# Nanobody swaps against a Lentibacillus DUF5082 protein

The surface covered by the nanobody was a helical face of a DUF5082 domain-containing protein from Lentibacillus, where hydrophobic side chains lay among acidic and basic ones. All structures and effects on binding were computed, with each outcome reflecting a model's assessment of the predicted interface rather than a measurement.

Target sequence: MEMLYVIDDQISTLQSSIYSTNQQLIQKRDDLERLKTLFGQLEDYQEEFKVNQKYCCDPELSVHTWNGQLATQFHLFRIEEIQTSYQSISEYQLDGMIMQIADKIAEIKATIGDLQSDYAAKNANLSDLKAQRREEMAK

Starting nanobody: QVQLVESGGGLVQAGGSLRLSCAASGITDDILFLAWYRQDPGKQRALVARILSRGRTNYDDSVKGRFTISRDNAKNTVHLQMNSLKPEDTAVYYCNAGYRNTEPVYWGQGTQVTVSS

Here is the predicted structure of the unmutated complex.
Amino acid sequence: MEMLYVIDDQISTLQSSIYSTNQQLIQKRDDLERLKTLFGQLEDYQEEFKVNQKYCCDPELSVHTWNGQLATQFHLFRIEEIQTSYQSISEYQLDGMIMQIADKIAEIKATIGDLQSDYAAKNANLSDLKAQRREEMAK
Amino acid sequence: QVQLVESGGGLVQAGGSLRLSCAASGITDDILFLAWYRQDPGKQRALVARILSRGRTNYDDSVKGRFTISRDNAKNTVHLQMNSLKPEDTAVYYCNAGYRNTEPVYWGQGTQVTVSS
């Protein structure tokens, strides 16, 4: 009677802990999906930015648009300023954001792994407690 | 089942070079990142170098200019070229990977690098 009450209390406490661990897993998996989506979007944007850098400042387009030496020198000067600014934005802002998100994804994946191991261990302990309860009932 | 296997560690004199390799198997998924970490006795693993799916790299300040991370997509292999090695580079080096459609971060078993003075 007294031992069975103790076992039932341990089972109840462990079931609550399993529920809490599962709720944390659900939240972290949602966070992971959101971060993976953002990561892919920023990678796609970075690739578009690199490809468009060539076309944004194409010297051949500038040379052929105006058939004068003065216009050509003026356009080439402006293209160099635009290309420098464009490259600086791509190299500085996007790299930093993408690396920070990669770090966070790695952290969340590790947390999910820890929670899964904890969940599995708690379920094994619950199975053991239920077996102990069955033995106690047979007394 | 994803497995990461490191190789290329060993004993080398200061100023020497080593090339670490990490082969991934059991993968049908897109890479998010590949990385090398190091672990000193009694400390947590620390990032040494990371390479992203599109080839962008990041390095710890202490190894910039000396170490180079690269990947071979055809063989699912990541490498760490370690030049101008110093005794303080002595550690266990671990391969690390994350993939787009699987949840775990994956670790290799580690490879010892020892740099003698």
């Amino acid at each position: 009677m007294e031992m069975l009450y103790v076992i039932d209390d341990q089972i109840s406490t462990l079931q609550s802990s399993i529920y809490s661990t599962n709720q944390q897993l659900i939240q972290k998996r949602d966070d992971l999906e959101r971060l993976k989506t953002l990561f892919g979007q920023l990678e796609d944007y970075q690739e578009e930015f690199k490809v468009n850098q060539k076309y944004c400042c194409d010297p051949e387009l500038s040379v052929h648009t105006w058939n004068g030496q003065l216009a050509t020198q003026f356009h080439l000067f402006r293209i160099e300023e635009i290309q420098t600014s464009y490259q600086s934005i791509s190299e500085y802002q996007l790299d930093g954001m993408i690396m920070q998100i990669a770090d966070k994804i790695a952290e969340i994946k590790a947390t999910i792994g820890d929670l899964q191991s904890d969940y599995a261990a708690k379920n094994a302990n619950l199975s053991d407690l239920k077996a102990q309860r069955r033995e106690e009932m047979a007394k | 089942q994803v497995q990461l296997v490191e190789s290329g560690g060993g004993l080398v004199q200061a100023g020497g070079s080593l090339r670490l390799s990490c082969a991934a198997s059991g993968i049908t998924d897109d890479i998010l990142f590949l990385a090398w970490y190091r672990q000193d006795p009694g400390k947590q693993r620390a990032l040494v170098a990371r390479i992203l799916s599109r080839g962008r790299t990041n390095y710890d300040d202490s190894v910039k200019g000396r170490f180079t991370i690269s990947r071979d997509n055809a063989k699912n292999t990541v490498h760490l070229q370690m030049n101008s090695l110093k005794p303080e580079d002595t550690a266990v080096y671990y391969c690390n990977a994350g993939y787009r459609n699987t949840e775990p971060v994956y670790w290799g078993q580690g490879t010892q690098v020892t740099v003698s003075s």

Numbering ran sequentially along each chain, not by an antibody scheme. Each design was built from and compared with the parent, the best sequence at that point.

## Design 1: Y99R

Binder Tyr99, in CDR3, made a backbone hydrogen bond to target Lys109. Its arginine variant underperformed by a wide margin in silico, and no reliable complex emerged. A backbone bond does not explain this sensitivity, although removing the ring or adding positive charge near Lys109 may have disturbed the loop.

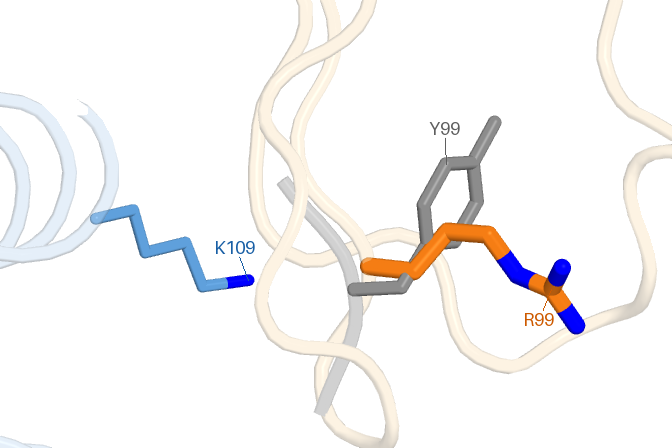
Y99R beside target Lys109, with the old side chain gray, the new one orange and target residues blue. Dashes in these pictures mark polar contacts in a single prediction; the text counts only contacts that most of the models share.

## Design 2: L52F

In CDR2, binder Leu52 nestled against target Phe39, Ile98 and Met99. With phenylalanine there, the design badly underperformed in silico. Its placement became uncertain, suggesting that this hydrophobic patch required a particular shape that the rigid ring lacked.

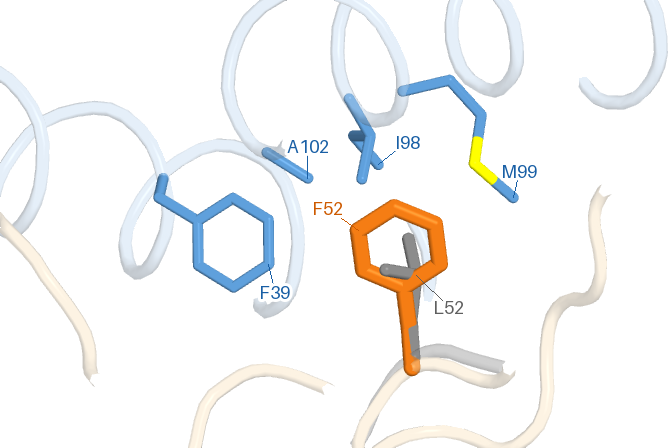
L52F overlaid on the parent's pose, with target Phe39, Ile98, Met99 and Ala102.

## Design 3: L32I

Binder Leu32 of CDR1 rested against target Lys36 and Phe39. The isoleucine design outperformed the parent in silico and replaced it. Ile32 kept both contacts and also reached target Ile105, although binder Leu52 lost touch with Phe39. Moving the branch nearer the backbone probably improved the hydrophobic fit.

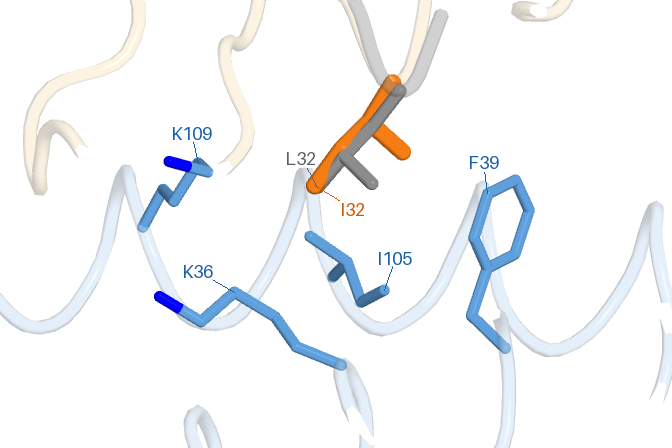
L32I among target Lys36, Phe39, Ile105 and Lys109.

## Design 4: V105L

The binder's Val105, in CDR3, lay against target Ala106 and Lys109. Leucine outperformed it in silico and was carried forward. Leu105 additionally touched target Ala110, while binder Arg50 gained packing against target Asp103. The longer side chain plausibly covered the flat surface left by the two alanines more fully.

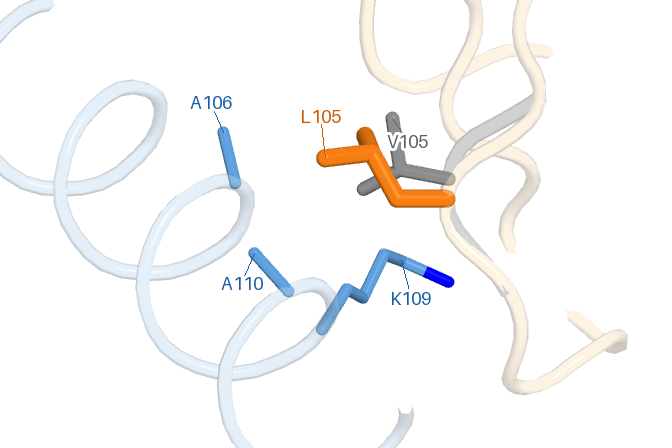
V105L with target Ala106, Lys109 and Ala110.

## Design 5: F33G

This swap removed the CDR1 ring of binder Phe33, which sat over target Ala106. In silico, the design underperformed severely, and the complex could not be modelled with confidence. Glycine presumably left a gap above the small alanine and may also have loosened the loop.

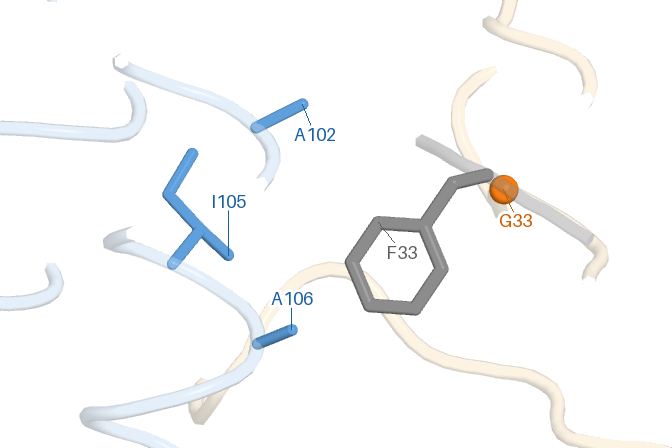
F33G overlaid on the parent's pose, with target Ala102, Ile105 and Ala106.

## Design 6: L52M

Methionine replaced binder Leu52, which in this parent contacted target Phe39, Ile98, Met99 and Ala102. The variant greatly underperformed in silico and yielded no dependable binding geometry. Since methionine is hydrophobic and similar in size, leucine's compact, branched shape seemed to be what mattered.

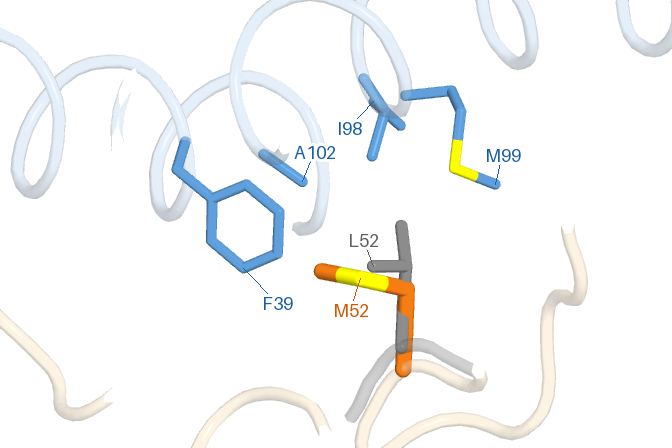
L52M overlaid on the parent's pose, with target Phe39, Ile98, Met99 and Ala102.

## Design 7: S53G and N58F

Two binder CDR2 residues changed: Ser53, hydrogen-bonded to target Glu43, and Asn58, which leaned on target Met99. Together the swaps matched the parent in silico and were not kept. Gly53 had no persistent contact, Phe58 still met Met99, and binder Leu52 lost target Ile98 and Ala102. Either both swaps were tolerated or their effects cancelled.

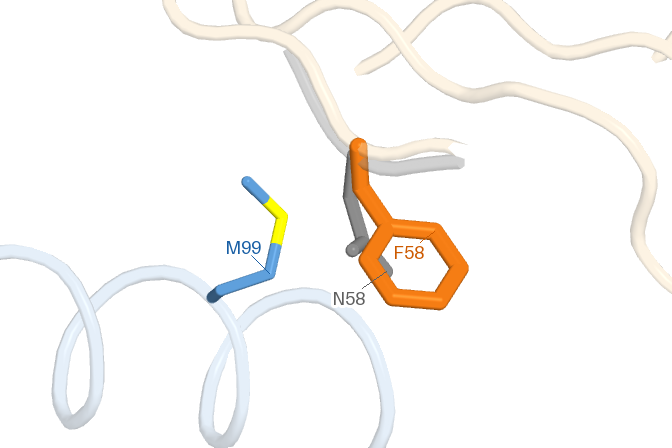
N58F beside target Met99.

## Design 8: F33I and E103L

Binder Phe33 covered target Ala106. Binder Glu103, in CDR3, formed a salt bridge with target Arg29, packed against Arg29 and Ile112, and hydrogen-bonded to Gln116 and, through the backbone, Lys109. The double swap underperformed heavily in silico, leaving no credible arrangement of the chains. Loss of the ring, the charge or both could have been responsible.

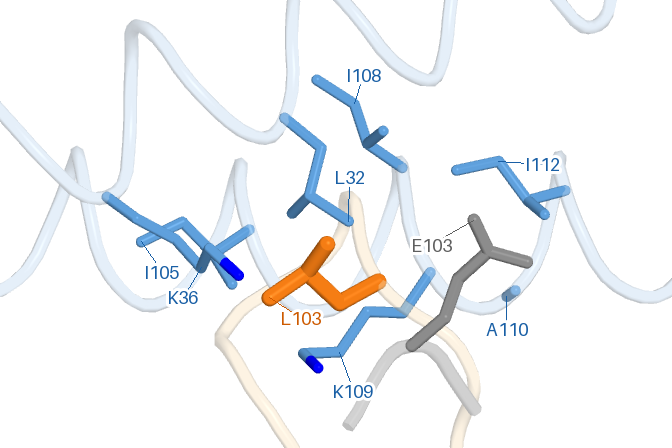
E103L overlaid on the parent's pose, with target residues including Lys36, Lys109 and Ile112.

## Design 9: N58T

Threonine took the place of binder Asn58, next to target Met99. The design drew level with the parent in silico and was set aside. Thr58 retained that contact, while packing was lost between binder Ile32 and target Lys36 and between binder Arg50 and target Asp103. Touching Met99 apparently required no particular side chain.

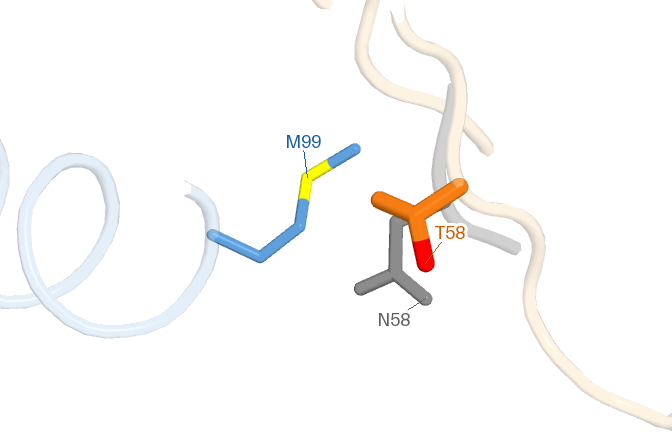
N58T beside target Met99.

## Design 10: P104G

Binder Pro104 in CDR3 only grazed target Lys109. Glycine made no appreciable difference in silico, so proline stayed. Gly104 formed a backbone hydrogen bond to Lys109 as binder Glu103 lost its own, probably an even exchange.

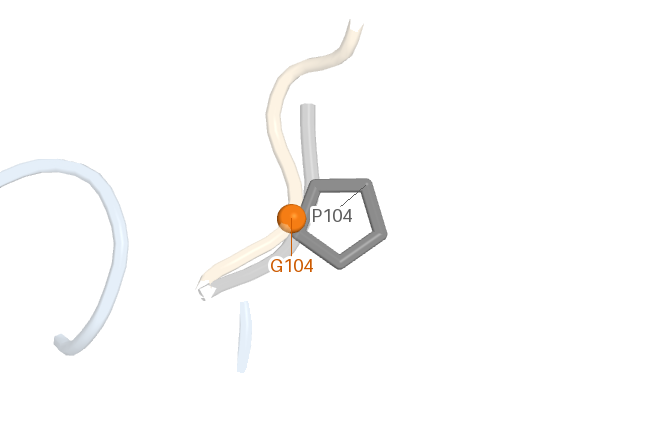
P104G, with no target residue near enough to be drawn.

## Design 11: R56T and P104L

Binder Arg56 in CDR2 packed against target Asp95 and formed a salt bridge with it, but also lay near the like-charged target Lys50. Binder Pro104 skimmed target Lys109. The paired swaps outperformed the parent in silico, and both were adopted.

Thr56 stayed against Asp95 and hydrogen-bonded to target Gln46, while Leu104 lightly brushed target Lys109, Ile112, Gly113 and Gln116. Binder Arg50 shifted its packing from target Asp103 to Met99. Binder Arg54 lost its salt bridge to target Asp44, and binder Glu103 its backbone bond to Lys109. Relief of charge repulsion may have helped, as may leucine's wider coverage, but neither swap was tested alone.

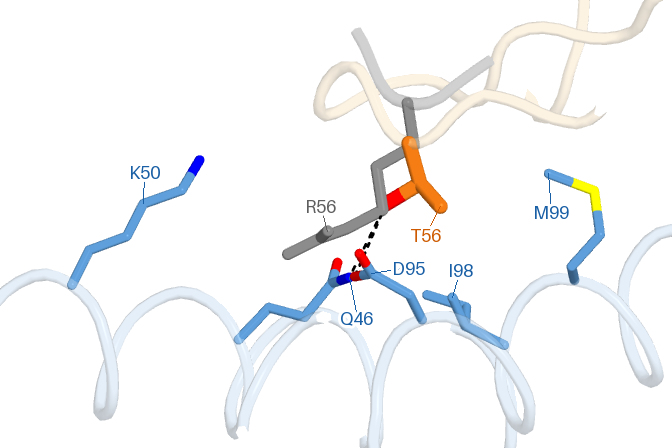
R56T among target Gln46, Lys50, Asp95, Ile98 and Met99.

## Design 12: R100W

The binder's CDR3 residue Arg100 made a backbone hydrogen bond to target Lys36 and a salt bridge with Glu43. Tryptophan performed comparably in silico and was not retained. It preserved the backbone bond and packed against target Lys36 and Phe39, while binder Arg54 regained target Asp44. These gains may have offset the lost salt bridge.

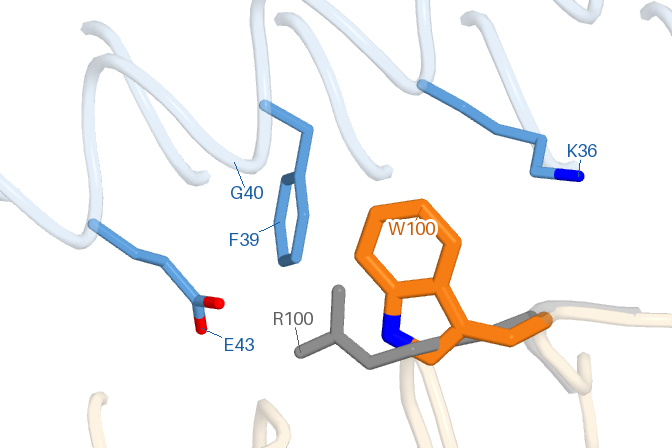
R100W with target Lys36, Phe39, Gly40 and Glu43.

## Design 13: N58S and Y99F

Binder Asn58 touched target Met99, and binder Tyr99 bonded through its backbone to target Lys109. In silico the double swap tied with the parent, which remained in place. Both contacts survived, suggesting that neither the asparagine amide nor the tyrosine hydroxyl was essential.

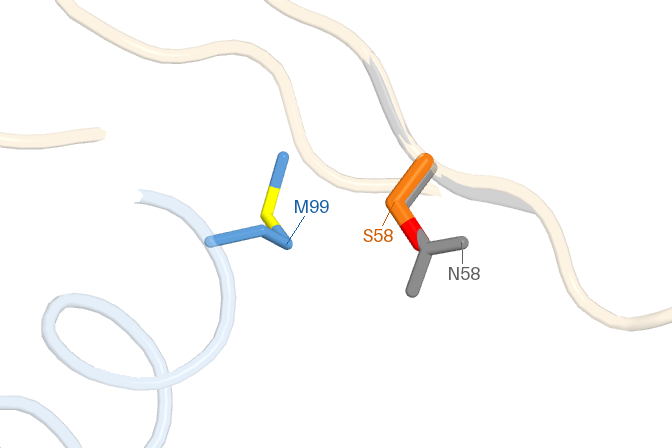
N58S beside target Met99.

## Design 14: Y99F and E103D

Here the binder swaps affected Tyr99, with its backbone bond to target Lys109, and Glu103, which engaged target Arg29, Ile112 and Gln116. The result was on a par with the parent in silico and was not carried forward.

Phe99 kept the backbone bond. Binder Asp103 held the Arg29 salt bridge and packed against target Leu32 and Ile112, but lost Gln116 and approached the like-charged target Glu33. Binder Arg54 again paired with target Asp44. Preserving the negative charge probably made the shorter side chain acceptable.

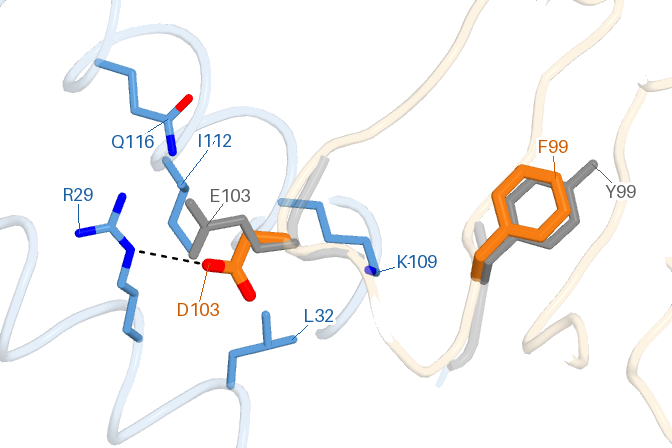
E103D and Y99F with target Arg29, Leu32, Lys109, Ile112 and Gln116.

## Design 15: Y99F

Binder Tyr99, whose backbone bonded to target Lys109, became phenylalanine with no accompanying swap. The design equalled the parent in silico, and tyrosine was kept. The bond persisted. Set beside the arginine result, this suggested that an uncharged ring suited the position, with or without a hydroxyl.

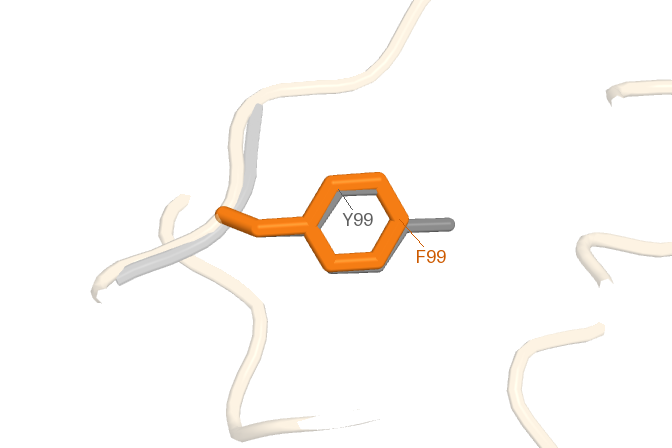
Y99F, with no target residue close enough to appear.

## Design 16: L52T

Binder Leu52, then contacting target Ile98, Met99 and Ala102, became threonine. The design underperformed sharply in silico. Thr52 reached only Met99. Binder Phe33 picked up Ala102, but binder Ile32 lost target Lys36, and binder Arg54 and Arg100 both lost their salt bridges to target Glu43. The smaller, polar residue likely underfilled the patch and unsettled neighboring contacts.

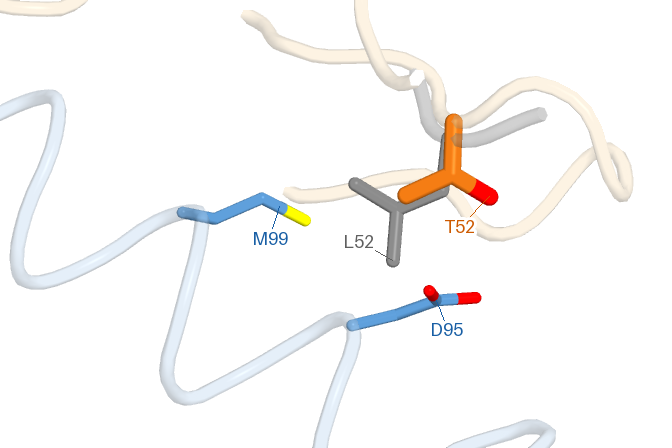
L52T with target Asp95 and Met99, the parent overlaid on the new pose.

## Design 17: E103W

Binder Glu103 paired with target Arg29, lay against Ile112 and hydrogen-bonded to Gln116. Tryptophan underperformed it drastically in silico, and no trustworthy complex was predicted. Given that aspartate had been tolerated, the likely causes were the missing negative charge and the bulk of the indole ring.

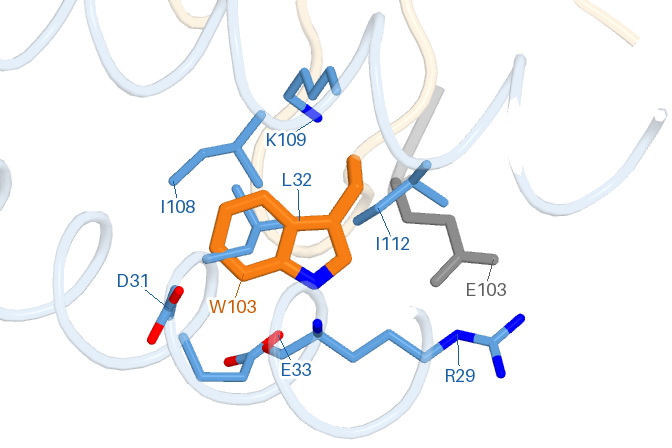
E103W overlaid on the parent's pose, with target residues including Arg29, Leu32, Lys109 and Ile112.

## Design 18: T57L

Binder Thr57 in CDR2 made only glancing contact with target Met99. Leucine left performance essentially unchanged in silico and was not adopted. Leu57 remained just as peripheral, which probably explained the tolerance, although binder Arg54 recovered its salt bridge to target Asp44.

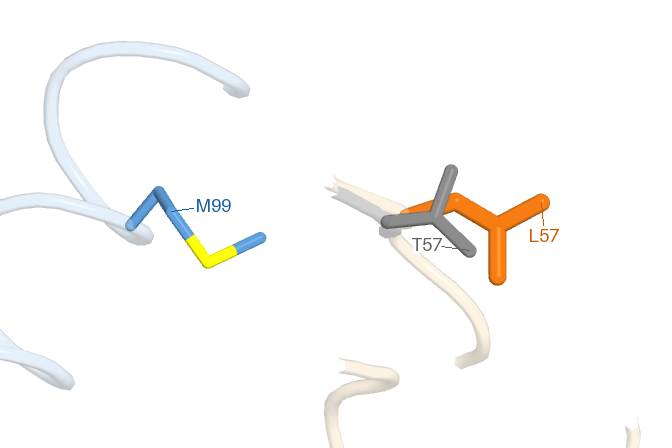
T57L near target Met99.

## The resulting nanobody

Design 11 was the best overall, carrying L32I, V105L, R56T and P104L. It far outperformed the starting nanobody in silico, and its interface was predicted with confidence.

Final sequence: QVQLVESGGGLVQAGGSLRLSCAASGITDDIIFLAWYRQDPGKQRALVARILSRGTTNYDDSVKGRFTISRDNAKNTVHLQMNSLKPEDTAVYYCNAGYRNTELLYWGQGTQVTVSS

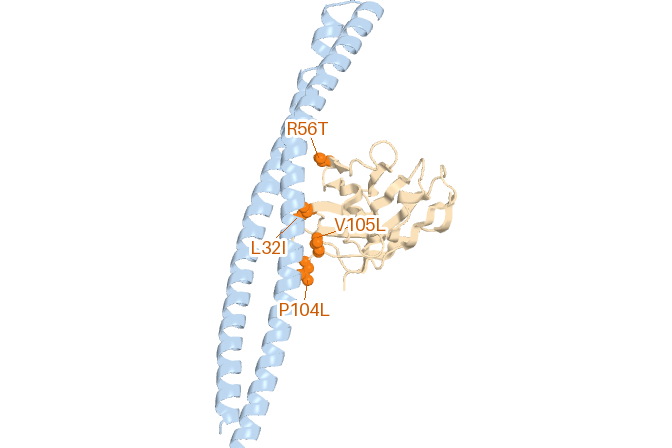
The whole final complex, with the target pale blue, the binder pale orange and side chains that differ from the start as orange spheres.

## What the predictions favored

The predictions favored closely fitted hydrophobic side chains in the binder: Leu52 against target Ile98, Met99 and Ala102; Phe33 over target Ala106; Ile32 against target Lys36, Phe39 and Ile105; and Leu105 across target Ala106, Lys109 and Ala110.

Around these, they favored an acidic residue at binder position 103, facing target Arg29, and an aromatic ring at binder position 99, within a CDR3 whose backbone bonded to target Lys36 and Lys109. Binder Arg50 and Arg54 complemented the target's acidic residues but were never varied. Binder Thr56 and Leu104 were supported only as a pair, while positions 57, 58 and 100 tolerated the swaps tried.

In the binder, the predictions argued against phenylalanine, methionine or threonine at 52, glycine at 33, arginine at 99, tryptophan at 103, and Ile33 combined with Leu103.